Substitutions in a nanobody against the ribonuclease P protein component

The nanobody in this study covers a patch of the ribonuclease P protein component made of helices, strands and a loop, where nonpolar side chains lie among lysines and arginines. Every structure and binding outcome described here comes from computation rather than measurement.

Target sequence: MRRSLTKSERLGKLSDIKRTFASGKRFSAPGAKLVFKTNELEYSRFMVTLVRNYGNSIQRNRAKRIGKEVFRLNKHRIKPGFDIVMVFFPNEDNYLPRETQMLKLLKKAGLYSSGGTQD

Starting nanobody: QVQLVESGGGLVQPGGSLRLSCAASGSTSGLIGMGWYRQAPGEQRESVASMYGNGTTAYADSVKGRFTISRDNAKNTVALQMNSLKPEDTAVYYCHALFYEDGEMVDYWGQGTQVTVSS

Predicted starting complex, target first:
């Protein structure tokens, strides 16, 4: 039986993506949308994706890198057992604005554990 | 490449009914869901009803119980049955399809069809 390592935390299989959108809960903010659904795993899986007309290749690559980094740095504060899709629309391509946006959405969704008082 | 072909708009009296139809032509690998949006003059385009690949539906609160989205057999087509129409339902209605292609979310839109509810 095959096991995913770092890929085990990636949501990338089309059937899983379809399931997440079909039955998941949704929250939106200017520049981003969060879609998420419970999975049958002991951990969460993450995907950052963009709308097609997001921008040029430099902007797209930066946005994806930023979104993945926010998940990576915060994964221990994100509730396990969910498939999570973050969709970016054109907006700020800077780390701090995107981190703030993403964490706000995760908090609204009840997926972010505030284990300490932070901004 | 996907094209959305829609039909069924028109003028109707309050309390009346209309049925909109939309078919997606082209490759459907990657199709996440289809549905309907509407836009009244001077307003933002808003979601009305959506159907996903597993048959799950979602409706705007303002249309629940009056509108029914359905899938016509095996053709990646959706229909919107609109009953008990109100003047507030007057808008251009757009067929929408959401795809996941090459790592990106892609929105496809139909040309729009006018629905006018007026005495």
């Amino acid at each position: 039986m095959r096991r995913s390592l770092t890929k085990s935390e990636r949501l990338g299989k089309l059937s899983d993506i379809k399931r997440t959108f079909a039955s998941g809960k949704r929250f939106s903010a200017p520049g981003a949308k969060l879609v998420f659904k419970t999975n049958e795993l002991e951990y969460s899986r993450f995907m950052v994706t963009l709308v097609r007309n997001y921008g040029n290749s430099i902007q797209r690559n930066r946005a994806k890198r930023i979104g993945k980094e926010v998940f990576r740095l915060n994964k221990h504060r994100i509730k396990p057992g969910f498939d999570i899709v973050m969709v970016f629309f054109p907006n700020e391509d800077n780390y701090l604005p995107r981190e703030t946006q993403m964490l706000k959405l995760l908090k609204k969704a009840g997926l972010y554990s505030s284990g300490g008082t932070q901004d | 490449q996907v094209q959305l072909v829609e039909s069924g708009g028109g003028l109707v009296q309050p309390g009346g009914s209309l049925r909109l139809s939309c078919a997606a032509s082209g490759s459907t690998s990657g199709l996440i869901g289809m549905g309907w949006y509407r836009q009244a003059p001077g307003e933002q385009r808003e979601s009305v009803a959506s159907m996903y690949g597993n048959g799950t539906t979602a409706y705007a609160d303002s249309v629940k119980g009056r509108f029914t989205i359905s899938r016509d057999n095996a053709k990646n087509t959706v229909a919107l049955q609109m009953n008990s129409l109100k003047p507030e339902d007057t808008a251009v209605y757009y067929c929408h399809a959401l795809f996941y292609e090459d790592g990106e979310m892609v929105d496809y839109w139909g040309q729009g069809t006018q629905v006018t509810v007026s005495s």

Numbering runs sequentially along each chain, not by an antibody scheme. At the start, binder I32 in CDR1 and Y52 in CDR2 rest on the target helix carrying F21. In CDR3, binder Y100 meets target L14, I17 and M47, while binder residues 103 to 106 run alongside target T49 to R52. Each variant is made from, and compared with, the best design so far, called the parent.

Does E104->L in CDR3 weaken predicted binding? Result: It strengthens it, and this variant becomes the parent. The glutamate lies against target R52 and forms a salt bridge with target R60. Leucine gives up the bridge but touches both arginines and adds target L50. Nonpolar contact with that strand residue and the arginine stems seems worth more here than the charge pair.

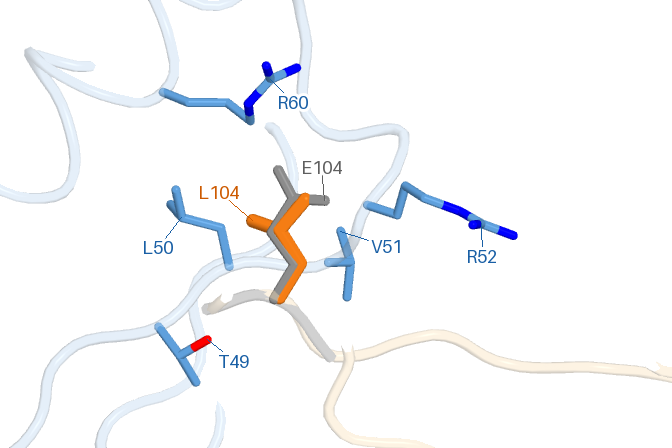
E104->L beside target L50, R52 and R60, with the old side chain gray, the new one orange and the target residues blue. In every panel, a dashed line is a polar contact in that particular model; the text goes by what most predictions agree on, which may be fewer bonds.

Should we expect L104->F to leave binding intact, or change it? Result: Change it for the worse, by the prediction, so leucine stays. Phenylalanine keeps leucine's contacts with target L50, R52 and R60 and also reaches target V51. The contacts alone do not explain the loss, though a rigid ring may fit less comfortably.

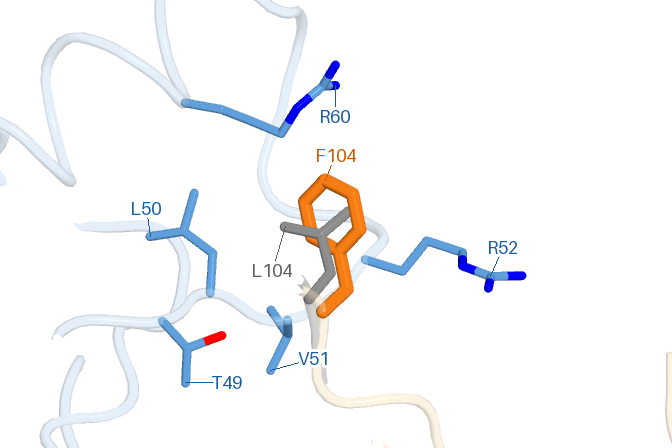
L104->F beside target L50, V51, R52 and R60.

Does V106->D in CDR3 make a better, worse or equivalent predicted binder? Result: A far worse one, and the parent stands. Valine rests against target R52. Aspartate could in principle pair with that arginine, but this variant cannot be placed reliably on the target, which leaves the cause unclear.

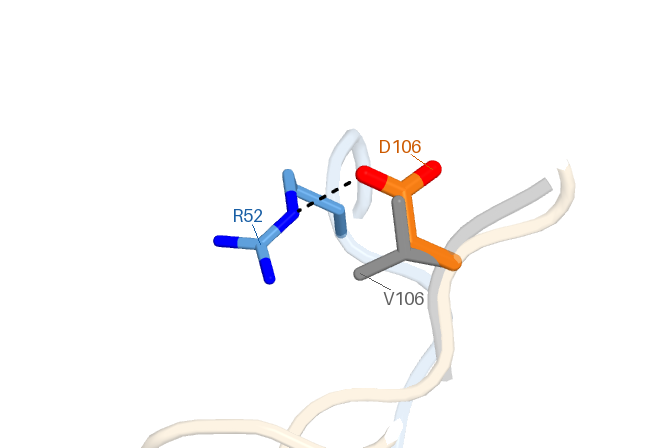
V106->D beside target R52.

By the best estimate, does I32->F in CDR1 strengthen, weaken or preserve binding? Result: It greatly weakens predicted binding, and isoleucine is kept. Isoleucine sits against K18 and F21 of the target helix, whereas the variant has no dependable bound structure. The larger ring may crowd the helix.

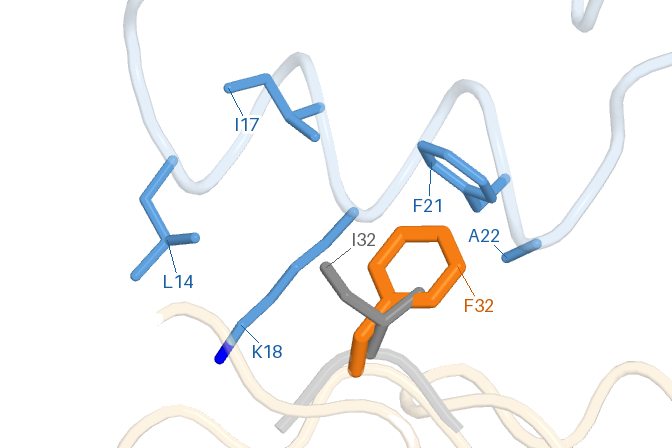
I32->F laid onto the parent's pose, near target K18, F21 and A22.

Is G33->N/M105->L predicted to make a weaker binder? Result: A stronger one in the model, and both substitutions carry forward. Binder position 33, in CDR1, has no consistent target contact before or after. At 105, leucine, like methionine, nestles against target F21, T49 and V87 and makes backbone hydrogen bonds to the backbone of target L50 and R52. Elsewhere, the backbone of binder G103 gains a hydrogen bond to target K64, while binder T56 and L98 lose touch with target A22 and F21, respectively. The less flexible leucine may suit the site, but neither substitution can be credited alone.

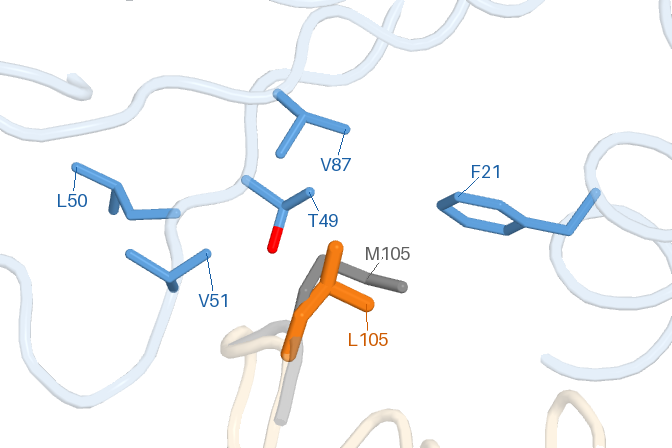
M105->L among target F21, T49, L50 and V87.

Should we expect V106->D/D107->N to change binding or leave it intact? Result: Change it for the better, as computed, and this becomes the parent. Aspartate 106 keeps valine's contact with target R52 and adds a salt bridge to it. Binder position 107, previously without a steady partner, now grazes target V51. Binder E101 gains a backbone hydrogen bond to target R52, and binder L105 reaches target V51.

V106->D alone fares far worse in an earlier parent. Removing the neighboring negative charge may let aspartate 106 settle against the arginine, but G33->N/M105->L is also present now and could matter.

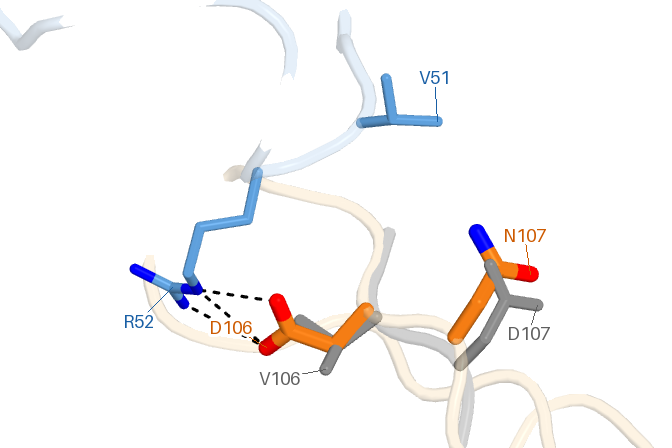
V106->D/D107->N beside target V51 and R52.

How does L104->K rate: better, worse or equivalent? Result: Far worse in predicted binding, so the parent is unchanged. Leucine lies against target L50, R52 and R60, and the lysine variant finds no convincing placement. A positive charge beside those arginines is probably repelled.

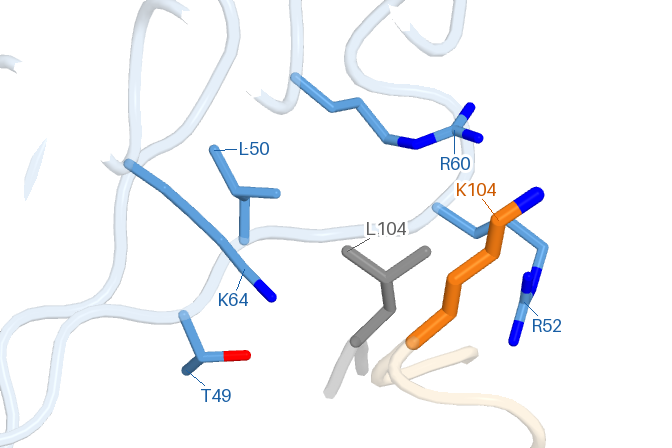
L104->K laid onto the parent's pose, near target L50, R52, R60 and K64.

Is G30->D/G103->L estimated to strengthen, weaken or preserve binding? Result: Weaken it sharply, by this estimate, and neither substitution is kept. In the parent, binder G30 in CDR1 only brushes target K18, and the backbone of binder G103 hydrogen-bonds to target T49 and K64. The variant yields no trustworthy complex, so either substitution, or both, could be responsible.

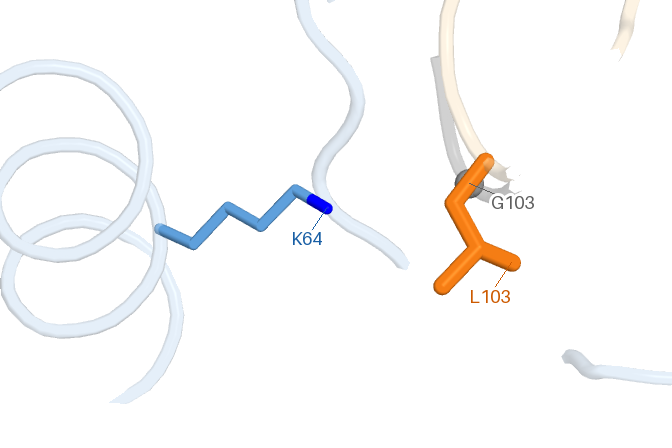
G103->L beside target K64.

Does S29->M/Y100->V make the modelled binding weaker? Result: Yes, weaker, and the parent stays. Binder position 29, in CDR1, trades a backbone hydrogen bond to target K18 for contact with target L14. Tyrosine 100 leans on target I17 and M47, whereas valine only skims these and target L14. Binder I32 also loses target K18. Valine may be too short for this nonpolar patch, although its effect cannot be separated from the methionine's.

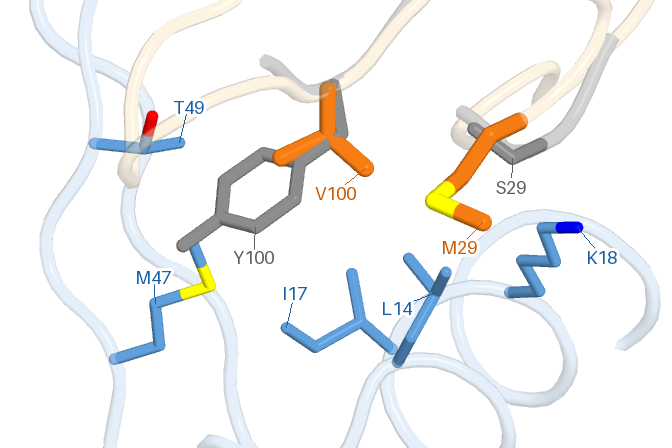
S29->M/Y100->V near target L14, I17, K18 and M47.

Should we expect G103->H to leave binding intact, or alter it? Result: Leave it about intact, as predicted, and the parent keeps glycine. Histidine retains the backbone hydrogen bond to target T49 but loses the one to target K64, while binder D102 gains a salt bridge with target R52. These changes may offset each other, and the position can evidently accommodate a side chain.

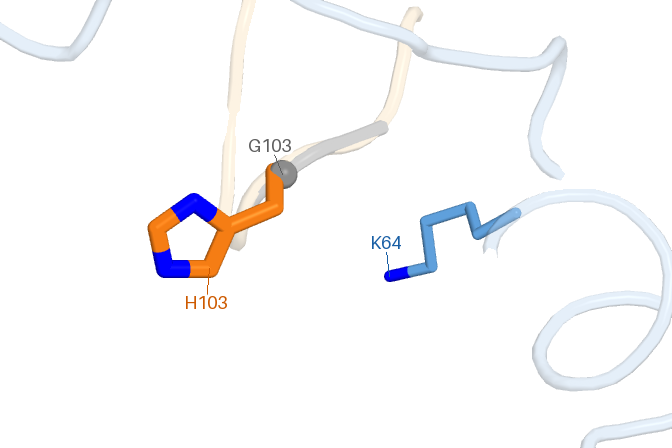
G103->H beside target K64.

Is G30->L/Y100->D a better, worse or equivalent binder in the model? Result: A far worse predicted binder, and it is set aside. In the parent, binder G30 lightly touches target K18, and binder Y100 covers target I17 and M47. The variant has no reliable pose. A short, charged aspartate would plausibly suit those nonpolar residues poorly, but the leucine may contribute too.

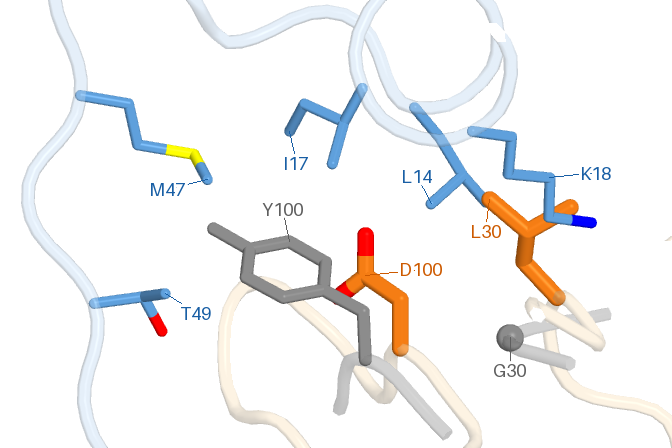
G30->L/Y100->D laid onto the parent's pose, near target I17, K18 and M47.

What is the best estimate for L105->F: is binding strengthened, weakened or preserved? Result: Greatly weakened, by this estimate, so leucine remains. Phenylalanine keeps the contacts with target F21, T49, V51 and V87 and the backbone bonds to target L50 and R52. It also reaches target I17, and binder L98 regains target F21. Nothing in these contacts accounts for the drop. One possibility is that the ring overfills a site that accepts methionine and leucine.

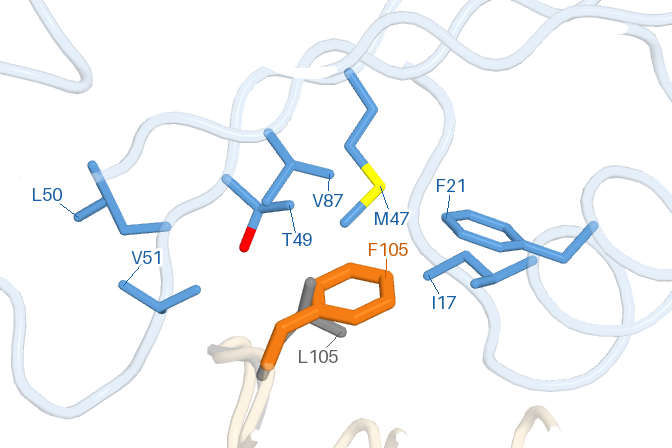
L105->F among target I17, F21, T49, V51 and V87.

Would G30->D/Y100->L be expected to weaken binding? Result: Yes, by a large predicted margin, and the parent holds. Aspartate 30 makes only glancing contact with target L14 and K18, much as glycine does with the latter. Leucine 100 keeps target I17 but loses target M47, and binder I32 loses target K18. Nonpolar character without tyrosine's reach may be insufficient, though the aspartate could share responsibility.

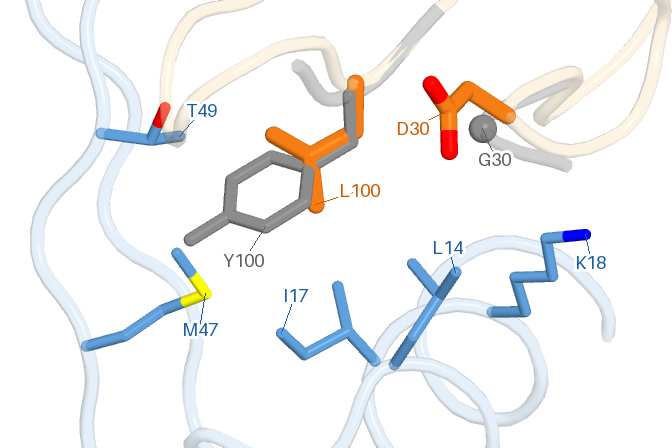
G30->D/Y100->L near target L14, I17, K18 and M47.

Should I32->Q/L104->Q be expected to change binding or leave it alone? Result: Change it much for the worse, as modelled, and neither substitution carries forward. Binder I32 contacts target K18 and F21 in the parent, and binder L104 contacts target L50, R52 and R60. With glutamines, no credible bound arrangement emerges. Polar amides probably replace this nonpolar packing poorly at one site or both.

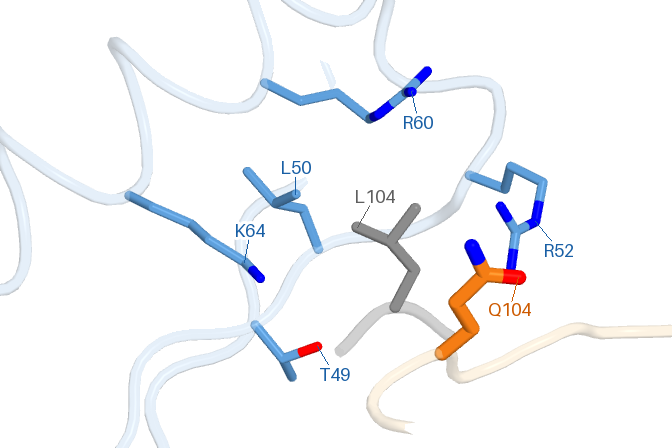
L104->Q laid onto the parent's pose, near target L50, R52 and R60.

Better, worse or equivalent: how does G30->Q/Y100->N compare? Result: Its computed binding is far worse, and the parent is retained. No dependable structure shows what becomes of glycine's faint contact with target K18 or tyrosine's packing against target I17 and M47. Small, polar asparagine seems a poor substitute for the ring, but the glutamine's part is unknown.

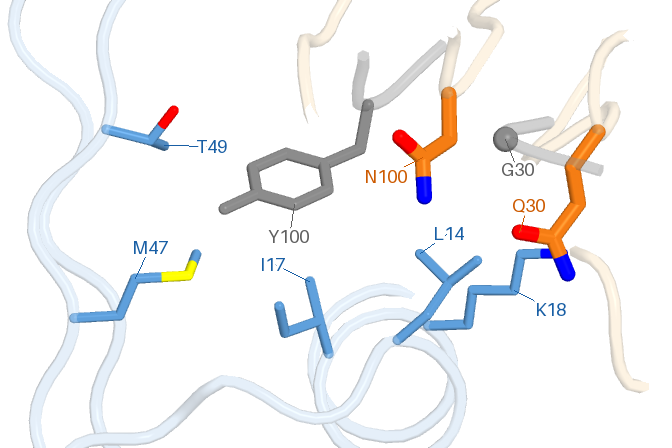
G30->Q/Y100->N laid onto the parent's pose, near target I17, K18 and M47.

Does G103->Y/L104->P strengthen, weaken or preserve estimated binding? Result: It weakens it greatly, by this estimate, and is not kept. The parent's G103 bonds through its backbone to target T49 and K64, and its L104 rests on target L50, R52 and R60. The variant's placement is uncertain. Proline restricts the backbone and may distort this closely engaged stretch of CDR3, though the bulky tyrosine could also interfere.

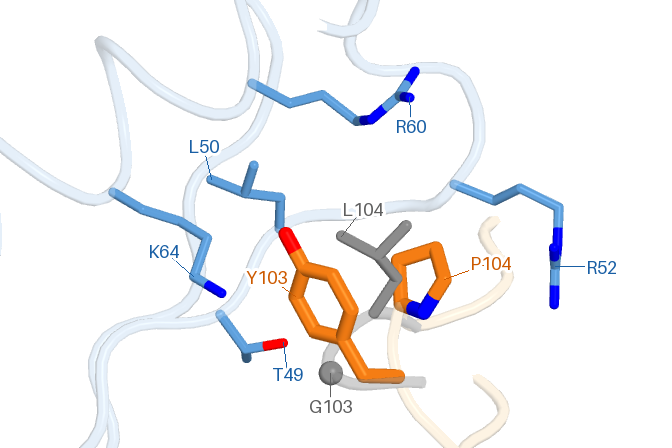
G103->Y/L104->P near target T49, L50, R52, R60 and K64.

The best design overall carries G33->N/E104->L/M105->L/V106->D/D107->N. It is predicted to bind far better than the starting nanobody, with moderate confidence in its modelled interface.

Final nanobody: QVQLVESGGGLVQPGGSLRLSCAASGSTSGLINMGWYRQAPGEQRESVASMYGNGTTAYADSVKGRFTISRDNAKNTVALQMNSLKPEDTAVYYCHALFYEDGLLDNYWGQGTQVTVSS

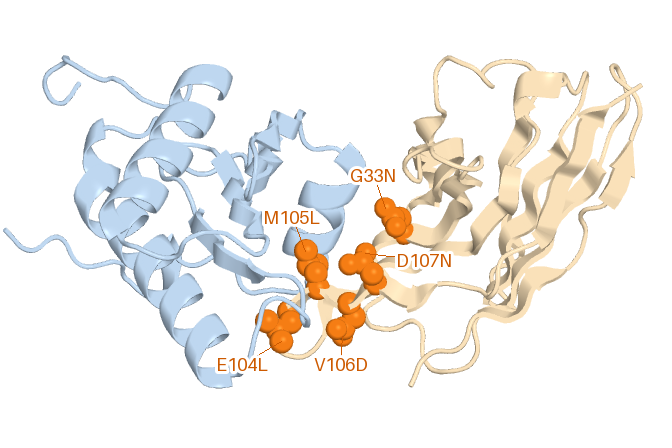
The whole final complex, with the target pale blue, the binder pale orange and the side chains that differ from the start as orange spheres.

Against this target, the predictions favor a CDR3 whose backbone hydrogen-bonds to target T49, L50, R52 and K64, with medium-sized aliphatic side chains doing much of the packing. Leucine does best at binder 104, against target L50, R52 and R60, and the best design has another at 105, against target F21, T49, V51 and V87. Aspartate at binder 106 pairs with target R52, but is favored only as tested alongside binder N107, N33 and L105. Binder position 103 accepts glycine or histidine.

The predictions also favor keeping binder I32 against target K18 and F21, and probably binder Y100 over target I17 and M47, although that tyrosine is only ever replaced together with a CDR1 residue. Binder Y52, never varied, contacts target F21 and A22 and hydrogen-bonds to target R26. The clearest things to avoid are phenylalanine at binder 32, 104 or 105, even where it adds contacts, and lysine at binder 104 beside the target's arginines.